The target is a DUF5678 domain-containing protein from a Poribacteria bacterium.

Target sequence: MLITGDKKKDKKLWQDVKWSREHSQELHDNYERMWVAIYDQQVVASDKKPRMVEKIALEKTGVSRKELYIIYVEDSKALYRQAEF

Starting binder sequence: DEELSAEELEALKAMLRSRVNFVESELFESGEFSPEMAAILTRIATRLYNGGKAESVDKKEMRRALRYLKKYSKRGGGNAEEIIAAIERALKQQ

Folding the sequences together gives this model.
Amino acid sequence: MLITGDKKKDKKLWQDVKWSREHSQELHDNYERMWVAIYDQQVVASDKKPRMVEKIALEKTGVSRKELYIIYVEDSKALYRQAEF
Amino acid sequence: DEELSAEELEALKAMLRSRVNFVESELFESGEFSPEMAAILTRIATRLYNGGKAESVDKKEMRRALRYLKKYSKRGGGNAEEIIAAIERALKQQ
């Protein structure tokens, strides 16, 4: 099943998800309790509000929102609670 | 495109959770947040993109989630389109 309508772009998106997991400590250290947009294996926007992160990332990258991996960077306790639910 | 590897399926699930988390944050800001609805959306995301090993979500819960998401979208909310489409597909297949 395709998220972006393009298999190549979906694979790139999957690499961004993997990148975020491999760099979780870096994200926690630099962006704790903020939203980040990840694209092309890097953080392209960060803010406390997810709408602002999306706006900045769209402006910077020029891609569709479906190509962006936007997540909230939580501390250890918050990630633990999300996994339980 | 029916043959997803385990890594691809996990990435698809992560993306759907990203969309759900975005929508939940917006609902919280608007004062419409419901922990019950958040749990339903999480189960829907897990079921619909986990290759058939997802938690069960009954039709009533799916219709409730769909109503919430459509209301959210009508008020200008974004990022619900993939969730709505997934629920509509699941309801049509049942």

Every structure and binding effect described here is a computational prediction, not a measurement.

L4M+E10A+F22Y+S25E has no appreciable effect on predicted binding. In binder helix 1, Y22 keeps the phenylalanine's contacts with target P50, E54 and I70, and adds a hydrogen bond to E54. Binder E25 still rests against target W35 and now reaches P50, while M4 and A10 only graze the target. The added contacts bring no net gain, and the starting design remains the parent sequence.

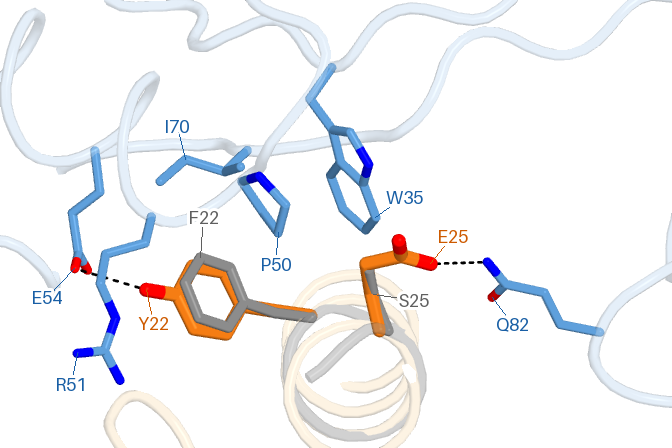
F22Y+S25E near target W35, P50, E54 and I70, with old side chains in gray, new ones in orange and target residues in blue. Each close-up shows one of several predicted models, with close polar atoms joined by dashes; the text counts only contacts that most of the models share.

With A11L+L12T, the predicted association of this binder with the target seems to improve. In helix 1, the alanine reaches only target W14, whereas L11 extends to V17 and K18 too. Binder T12 stays against target I3 and adds a hydrogen bond to W14, though binder S18 loses its bond to the backbone of target I70. Fuller coverage around the tryptophan may explain the gain. This variant becomes the parent sequence.

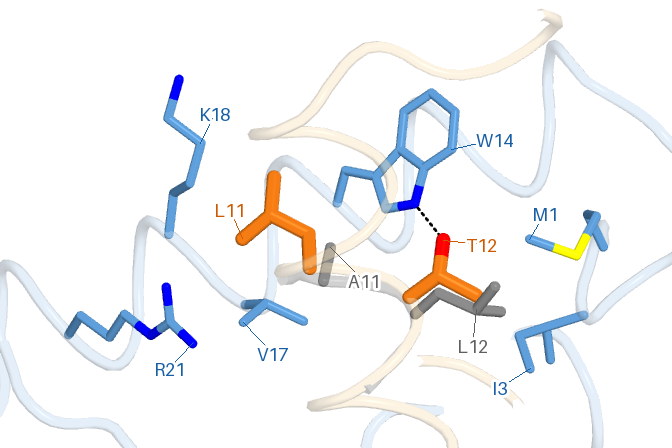
A11L+L12T with target I3, W14, V17 and K18.

Here is the call for L4Y+E7W+M15Y+S18A: predicted binding is up. Binder position 7 trades a salt bridge with target K18 for an indole lying along the target helix at K7, D10, K11 and W14. In the binder's opening loop, Y4 leaves target W14 and hydrogen bonds to the M1 backbone. Binder Y15 keeps target I3 and L13 but exchanges W14 and V17 for K66, and A18 stays against target Y69. Binder L11 also shifts toward target I3 and D10. No single mutation can take the credit, and all four enter the parent sequence.

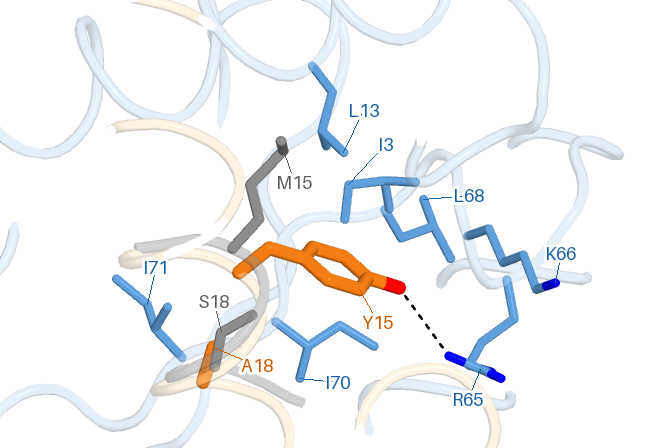
M15Y+S18A with target I3, L13, K66 and I70.

With L11I+E82Q, the modelled binder may well bind the target far less avidly. Binder L11 sits among target I3, D10, L13 and W14, but isoleucine retains only W14, perhaps because its branch near the backbone suits the site poorly. In helix 4, the neutral Q82 gives up a salt bridge with target R65. Either loss could matter, and the variant is dropped.

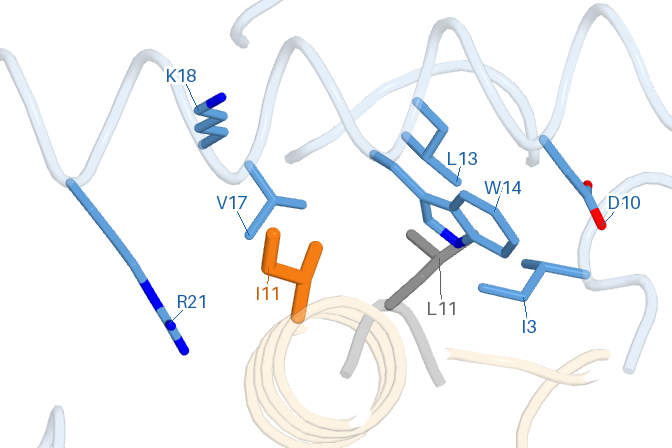
L11I with target I3, D10, L13 and W14.

After N21P+E26D, the binder likely binds much more loosely, and the prediction yields no reliable complex. In the parent sequence, N21 only brushes target W35, while E26 forms a salt bridge with target R51. Proline inside helix 1 removes a backbone hydrogen bond donor, and aspartate shortens the acid's reach. Both are plausible costs, but there are no trustworthy contacts to check. Neither mutation is kept.

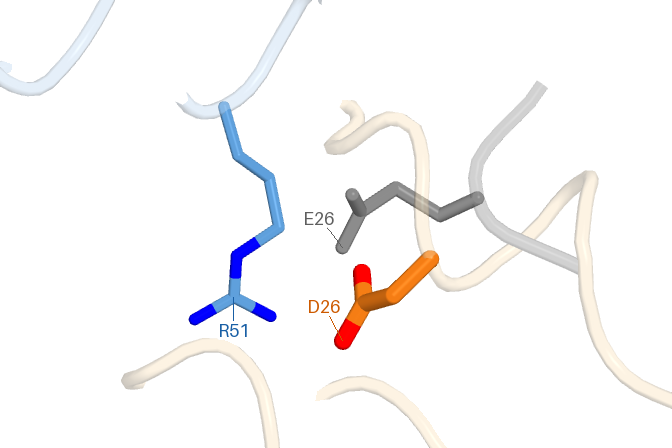
E26D beside target R51, with the variant laid onto the parent sequence's pose.

Logged against the parent sequence, L11V+A86G is predicted to be worse. Binder V11 holds target I3, L13 and W14 but falls short of D10. G86 loses a slight contact with target M1, and glycine may also loosen helix 4, where E82 loses its contacts with target R65 and K66. The parent sequence stands.

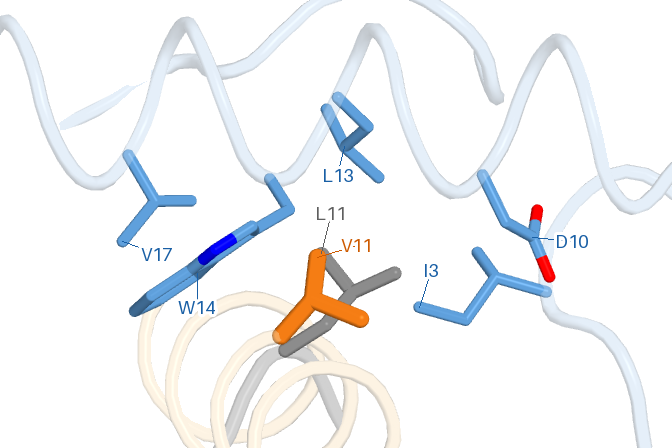
L11V with target I3, D10, L13 and W14.

W7E+Y15I weakens predicted binding. Binder E7 regains the salt bridge with target K18, but the indole's broad contact disappears and the pose shifts, pulling binder L11 off target I3 and D10. Binder I15 keeps target I3 and L13 and replaces K66 with V17 and Y69, reasonable company for an aliphatic side chain. The lost tryptophan is the likelier cost, though the pair cannot be separated. The variant is set aside.

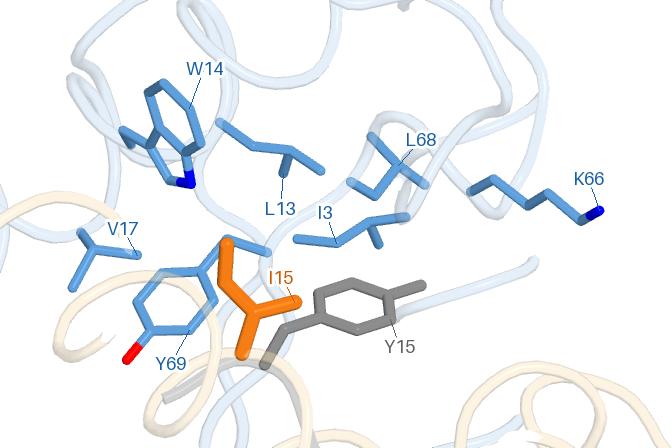
Y15I with target I3, L13, V17, K66 and Y69.

With L11A+N79D, the computed association seems to deteriorate sharply. Binder A11 touches target W14 and V17, leaving I3, D10 and L13, and binder W7 slips off target D10 and K11. In the loop before helix 4, D79 puts a negative charge near target E54. An underfilled hydrophobic site and charge repulsion could both contribute, so the parent sequence is unchanged.

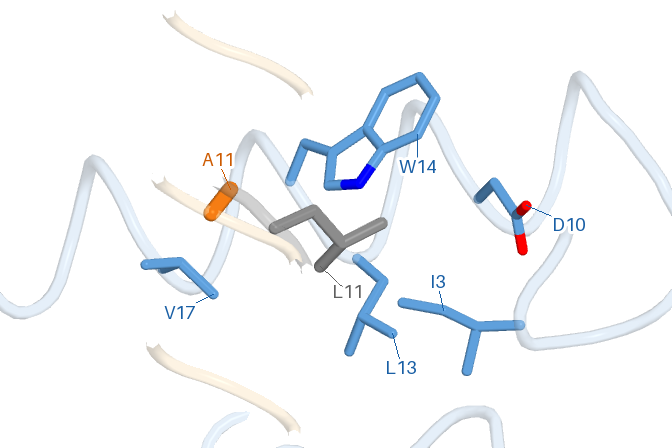
L11A with target I3, D10, L13, W14 and V17.

The call for N21D+E82R is that predicted binding is down. Binder D21 skims target W35, as the asparagine does. The reversed charge at binder position 82 removes the salt bridge with target R65 and the contact with K66, and binder E81 loses its own bridge to R65. This basic patch probably prefers an acidic partner. The variant is not retained.

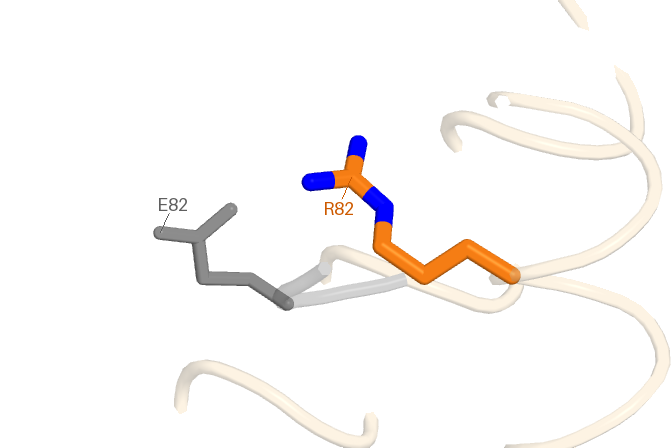
E82R with the parent binder laid onto the variant's pose and no target residue close enough to draw.

With E8A+R19Q, the binder may well bind less avidly, according to the prediction. Two helix 1 salt bridges disappear, binder E8 with target K7 and binder R19 with target E54. Glutamine removes the like-charge approach to target R65 but makes no lasting contact, and binder E81 and E82 also let go of R65. New bridges from binder D1 to target K7 and binder E82 to target K66 apparently do not compensate. The parent sequence stays.

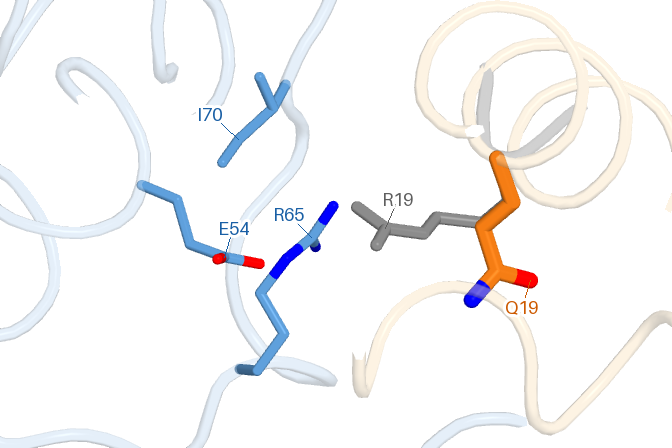
R19Q with target E54, R65 and I70.

After W7V+A14D+E26F+N79Q, the modelled binder likely binds far more loosely. Binder V7 loses the target helix altogether, and L11 again leaves target I3 and D10. Binder D14 gains a salt bridge with target R21, but gives up Y69 and sets a charge beside V17. Binder F26 touches target R51 without pairing with its charge, while Q79 hydrogen bonds to target E54. The new polar contacts seem a poor trade for the losses, and nothing is carried forward.

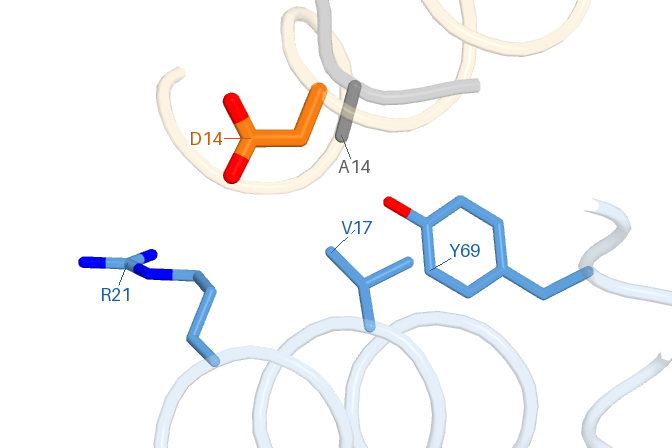
A14D with target V17, R21 and Y69.

Entered against the parent sequence, W7E+E8K+R19E+N79W comes out far worse in prediction. Binder E7 pairs with target K18, and K8 abandons target K7 for W14. Binder E19 switches salt bridge partner from target E54 to R65, while the bulky W79 makes only glancing contacts. Binder L11 slides from target I3 and D10 toward V17 and K18, suggesting that W7 helps hold it in place. The variant is discarded.

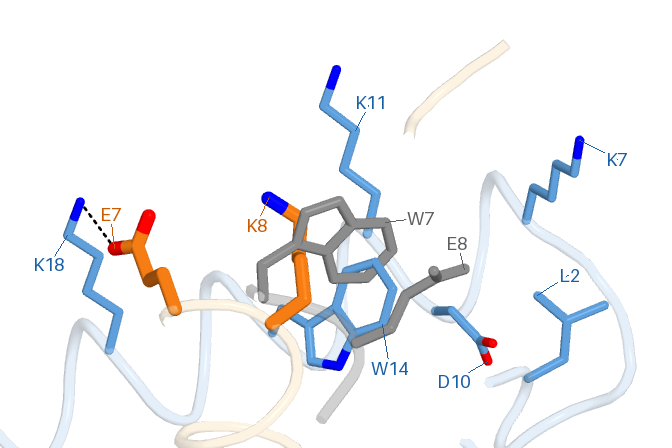
W7E+E8K with target K7, D10, K11, W14 and K18.

L11Y+A18N greatly weakens predicted binding. Binder Y11 lies along target W14, V17, K18 and R21, away from I3, D10 and L13, as though the ring cannot fit the leucine's site. Binder W7 also loses target D10 and K11. Binder N18 adds a hydrogen bond to target Y69 and a contact with I71, but the pair still fares badly, and the parent sequence is kept.

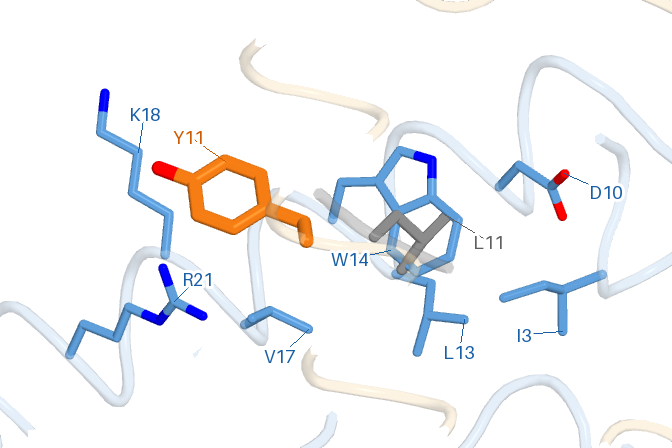
L11Y with target I3, L13, W14, V17, K18 and R21.

With Y4L+Y15I, the predicted association seems to improve greatly. Binder L4, the starting residue, gives up the hydrogen bond to target M1. Binder I15 keeps target I3 and L13 and swaps K66 for Y69, while binder R19 regains a hydrogen bond to the target L68 backbone. A compact aliphatic residue may let helix 1 settle better here, though Y4L could share the credit. The contrast with W7E+Y15I points to W7E as the likely liability in that pair. This variant becomes the parent sequence.

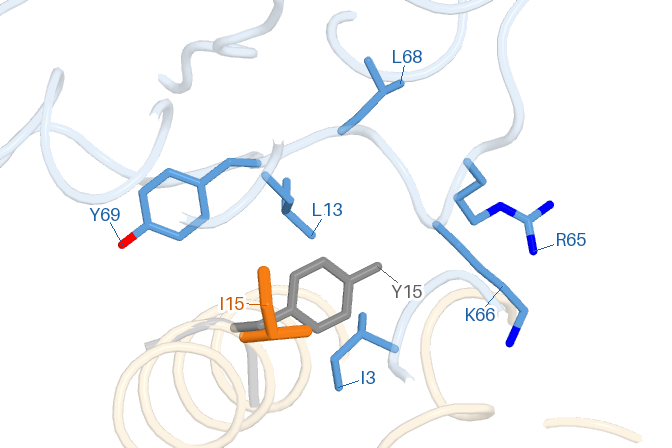
Y15I with target I3, L13, K66 and Y69.

For E26D+N79T, the call is that predicted binding is sharply down. Binder D26 keeps the salt bridge with target R51, and T79 keeps the hydrogen bond to target E54 while adding one to R65. Elsewhere, binder E81 loses its bridge to target R65 and binder W7 loses target K7. These modest changes do not readily explain so large a drop. The variant is dropped.

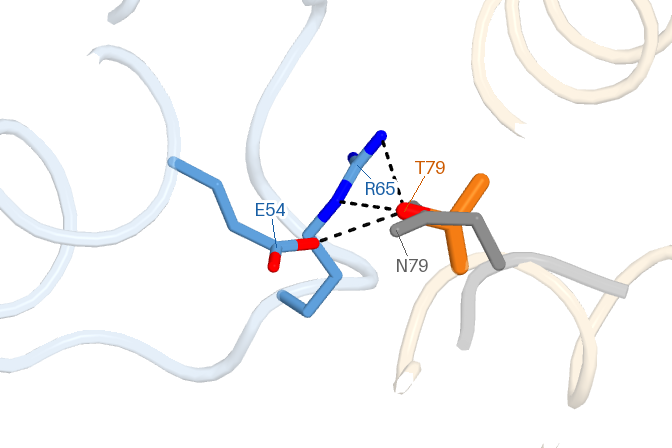
N79T with target E54 and R65.

With N21D+G51T, the modelled binder may well bind less avidly. Binder position 21 still only brushes target W35, and position 51, in a binder loop, stays clear of the target. The contacts offer no explanation, although replacing a loop glycine could strain the binder's own fold. The parent sequence remains.

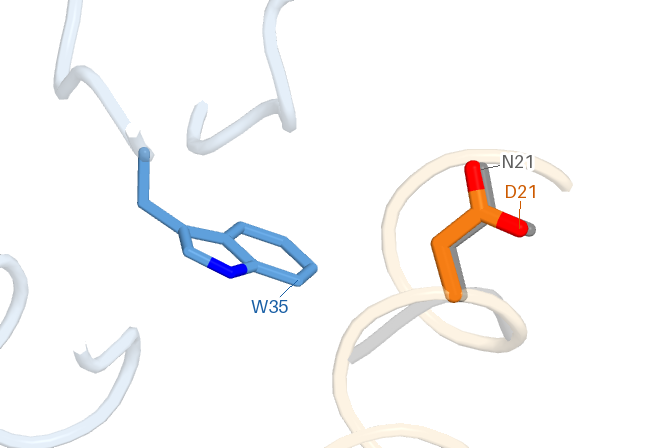
N21D beside target W35.

After E2D+A86V, the binder likely binds more loosely in the prediction. Position 2, in the binder's opening loop, has no persistent target contact with either acid. In helix 4, V86 meets target M1 just as alanine does. Valine's lower helix propensity is a possible cost, but the contacts show no cause. Neither mutation is adopted.

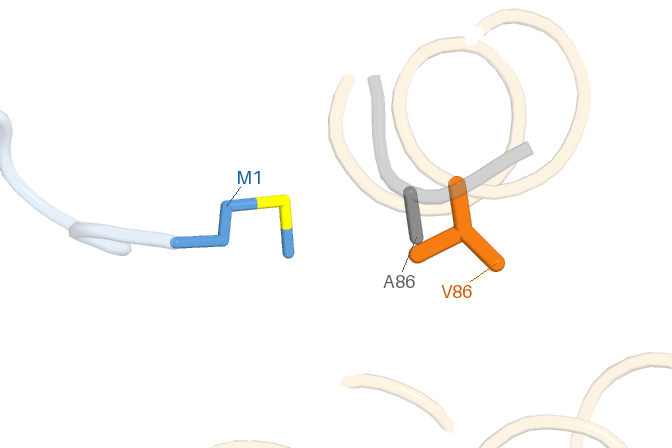
A86V beside target M1.

The entry for W7E+E26D against the parent sequence reads far worse predicted binding. Binder E7 again trades the indole's contacts for a salt bridge with target K18. The pose shifts, separating binder L11 from target I3 and binder E8 from target K7. Binder D26 preserves its bridge to target R51, yet every variant carrying it so far fares much worse, so it may add to the cost. The parent sequence holds.

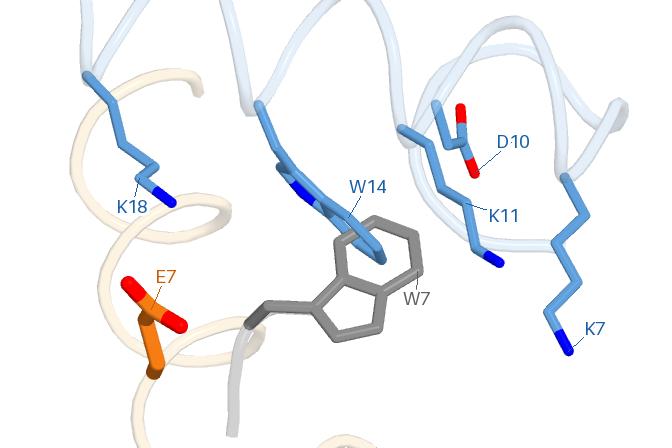
W7E with target K7, D10, K11, W14 and K18.

E2D+K59P weakens predicted binding. Neither binder position makes sustained contact with the target, before or after. Proline may disturb helix 3 and affect the interface indirectly, though E2D is also present in another weaker variant and cannot be cleared. The variant is not kept.

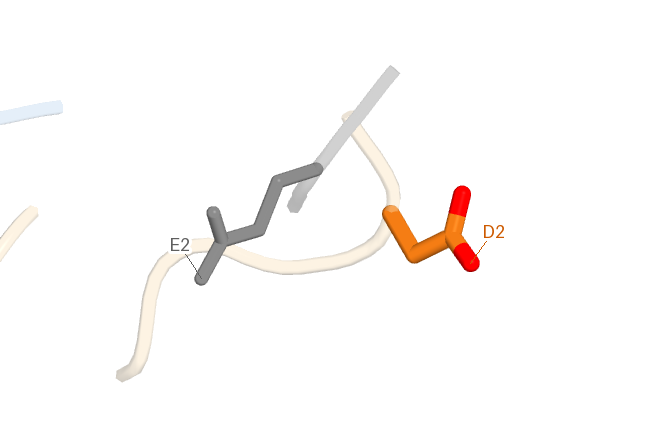
E2D, with no target residue close enough to draw.

The best design is the parent sequence established by Y4L+Y15I. It differs from the start by E7W+A11L+L12T+M15I+S18A, has a confidently modelled interface, and is predicted to bind far better.

Final binder sequence: DEELSAWELELTKAILRARVNFVESELFESGEFSPEMAAILTRIATRLYNGGKAESVDKKEMRRALRYLKKYSKRGGGNAEEIIAAIERALKQQ

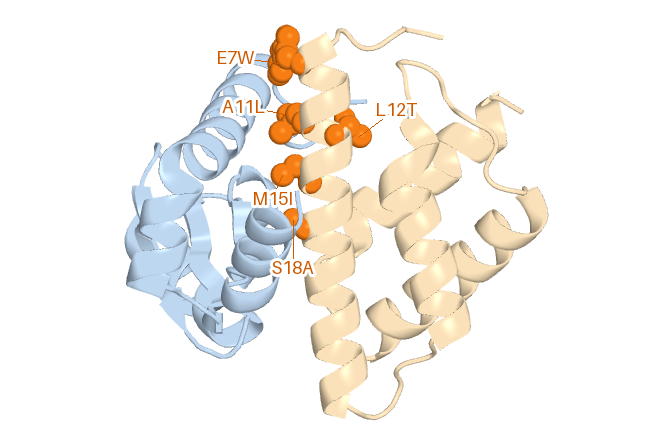
The whole final complex, with the target pale blue, the binder pale orange and side chains that differ from the start as orange spheres.

The predictions favor a binder whose first helix covers the target's hydrophobic surface around I3, L13, W14 and Y69 with closely fitting side chains. That means tryptophan at binder position 7 along the target helix, leucine at 11 among target I3, D10, L13 and W14, and isoleucine at 15 against target I3, L13 and Y69. Small alanines at binder positions 14 and 18 face target V17 and Y69. Further along, binder F22 covers target P50, E54 and I70, and binder S25 meets target W35.

Around this core, the predictions favor keeping the polar partners: binder E8 with target K7, R19 with the target L68 backbone, E26 with target R51, N79 with target E54, and the acidic E81 and E82 near target R65. Because mutations always come in groups, these individual preferences are inferred. Variants score worse in prediction when they replace W7, make L11 smaller, beta-branched or aromatic, shorten E26, substitute R19 or N79, remove the acid at 82, or put proline in a helix. An extra hydrogen bond or salt bridge does not appear to make up for a poorer hydrophobic fit.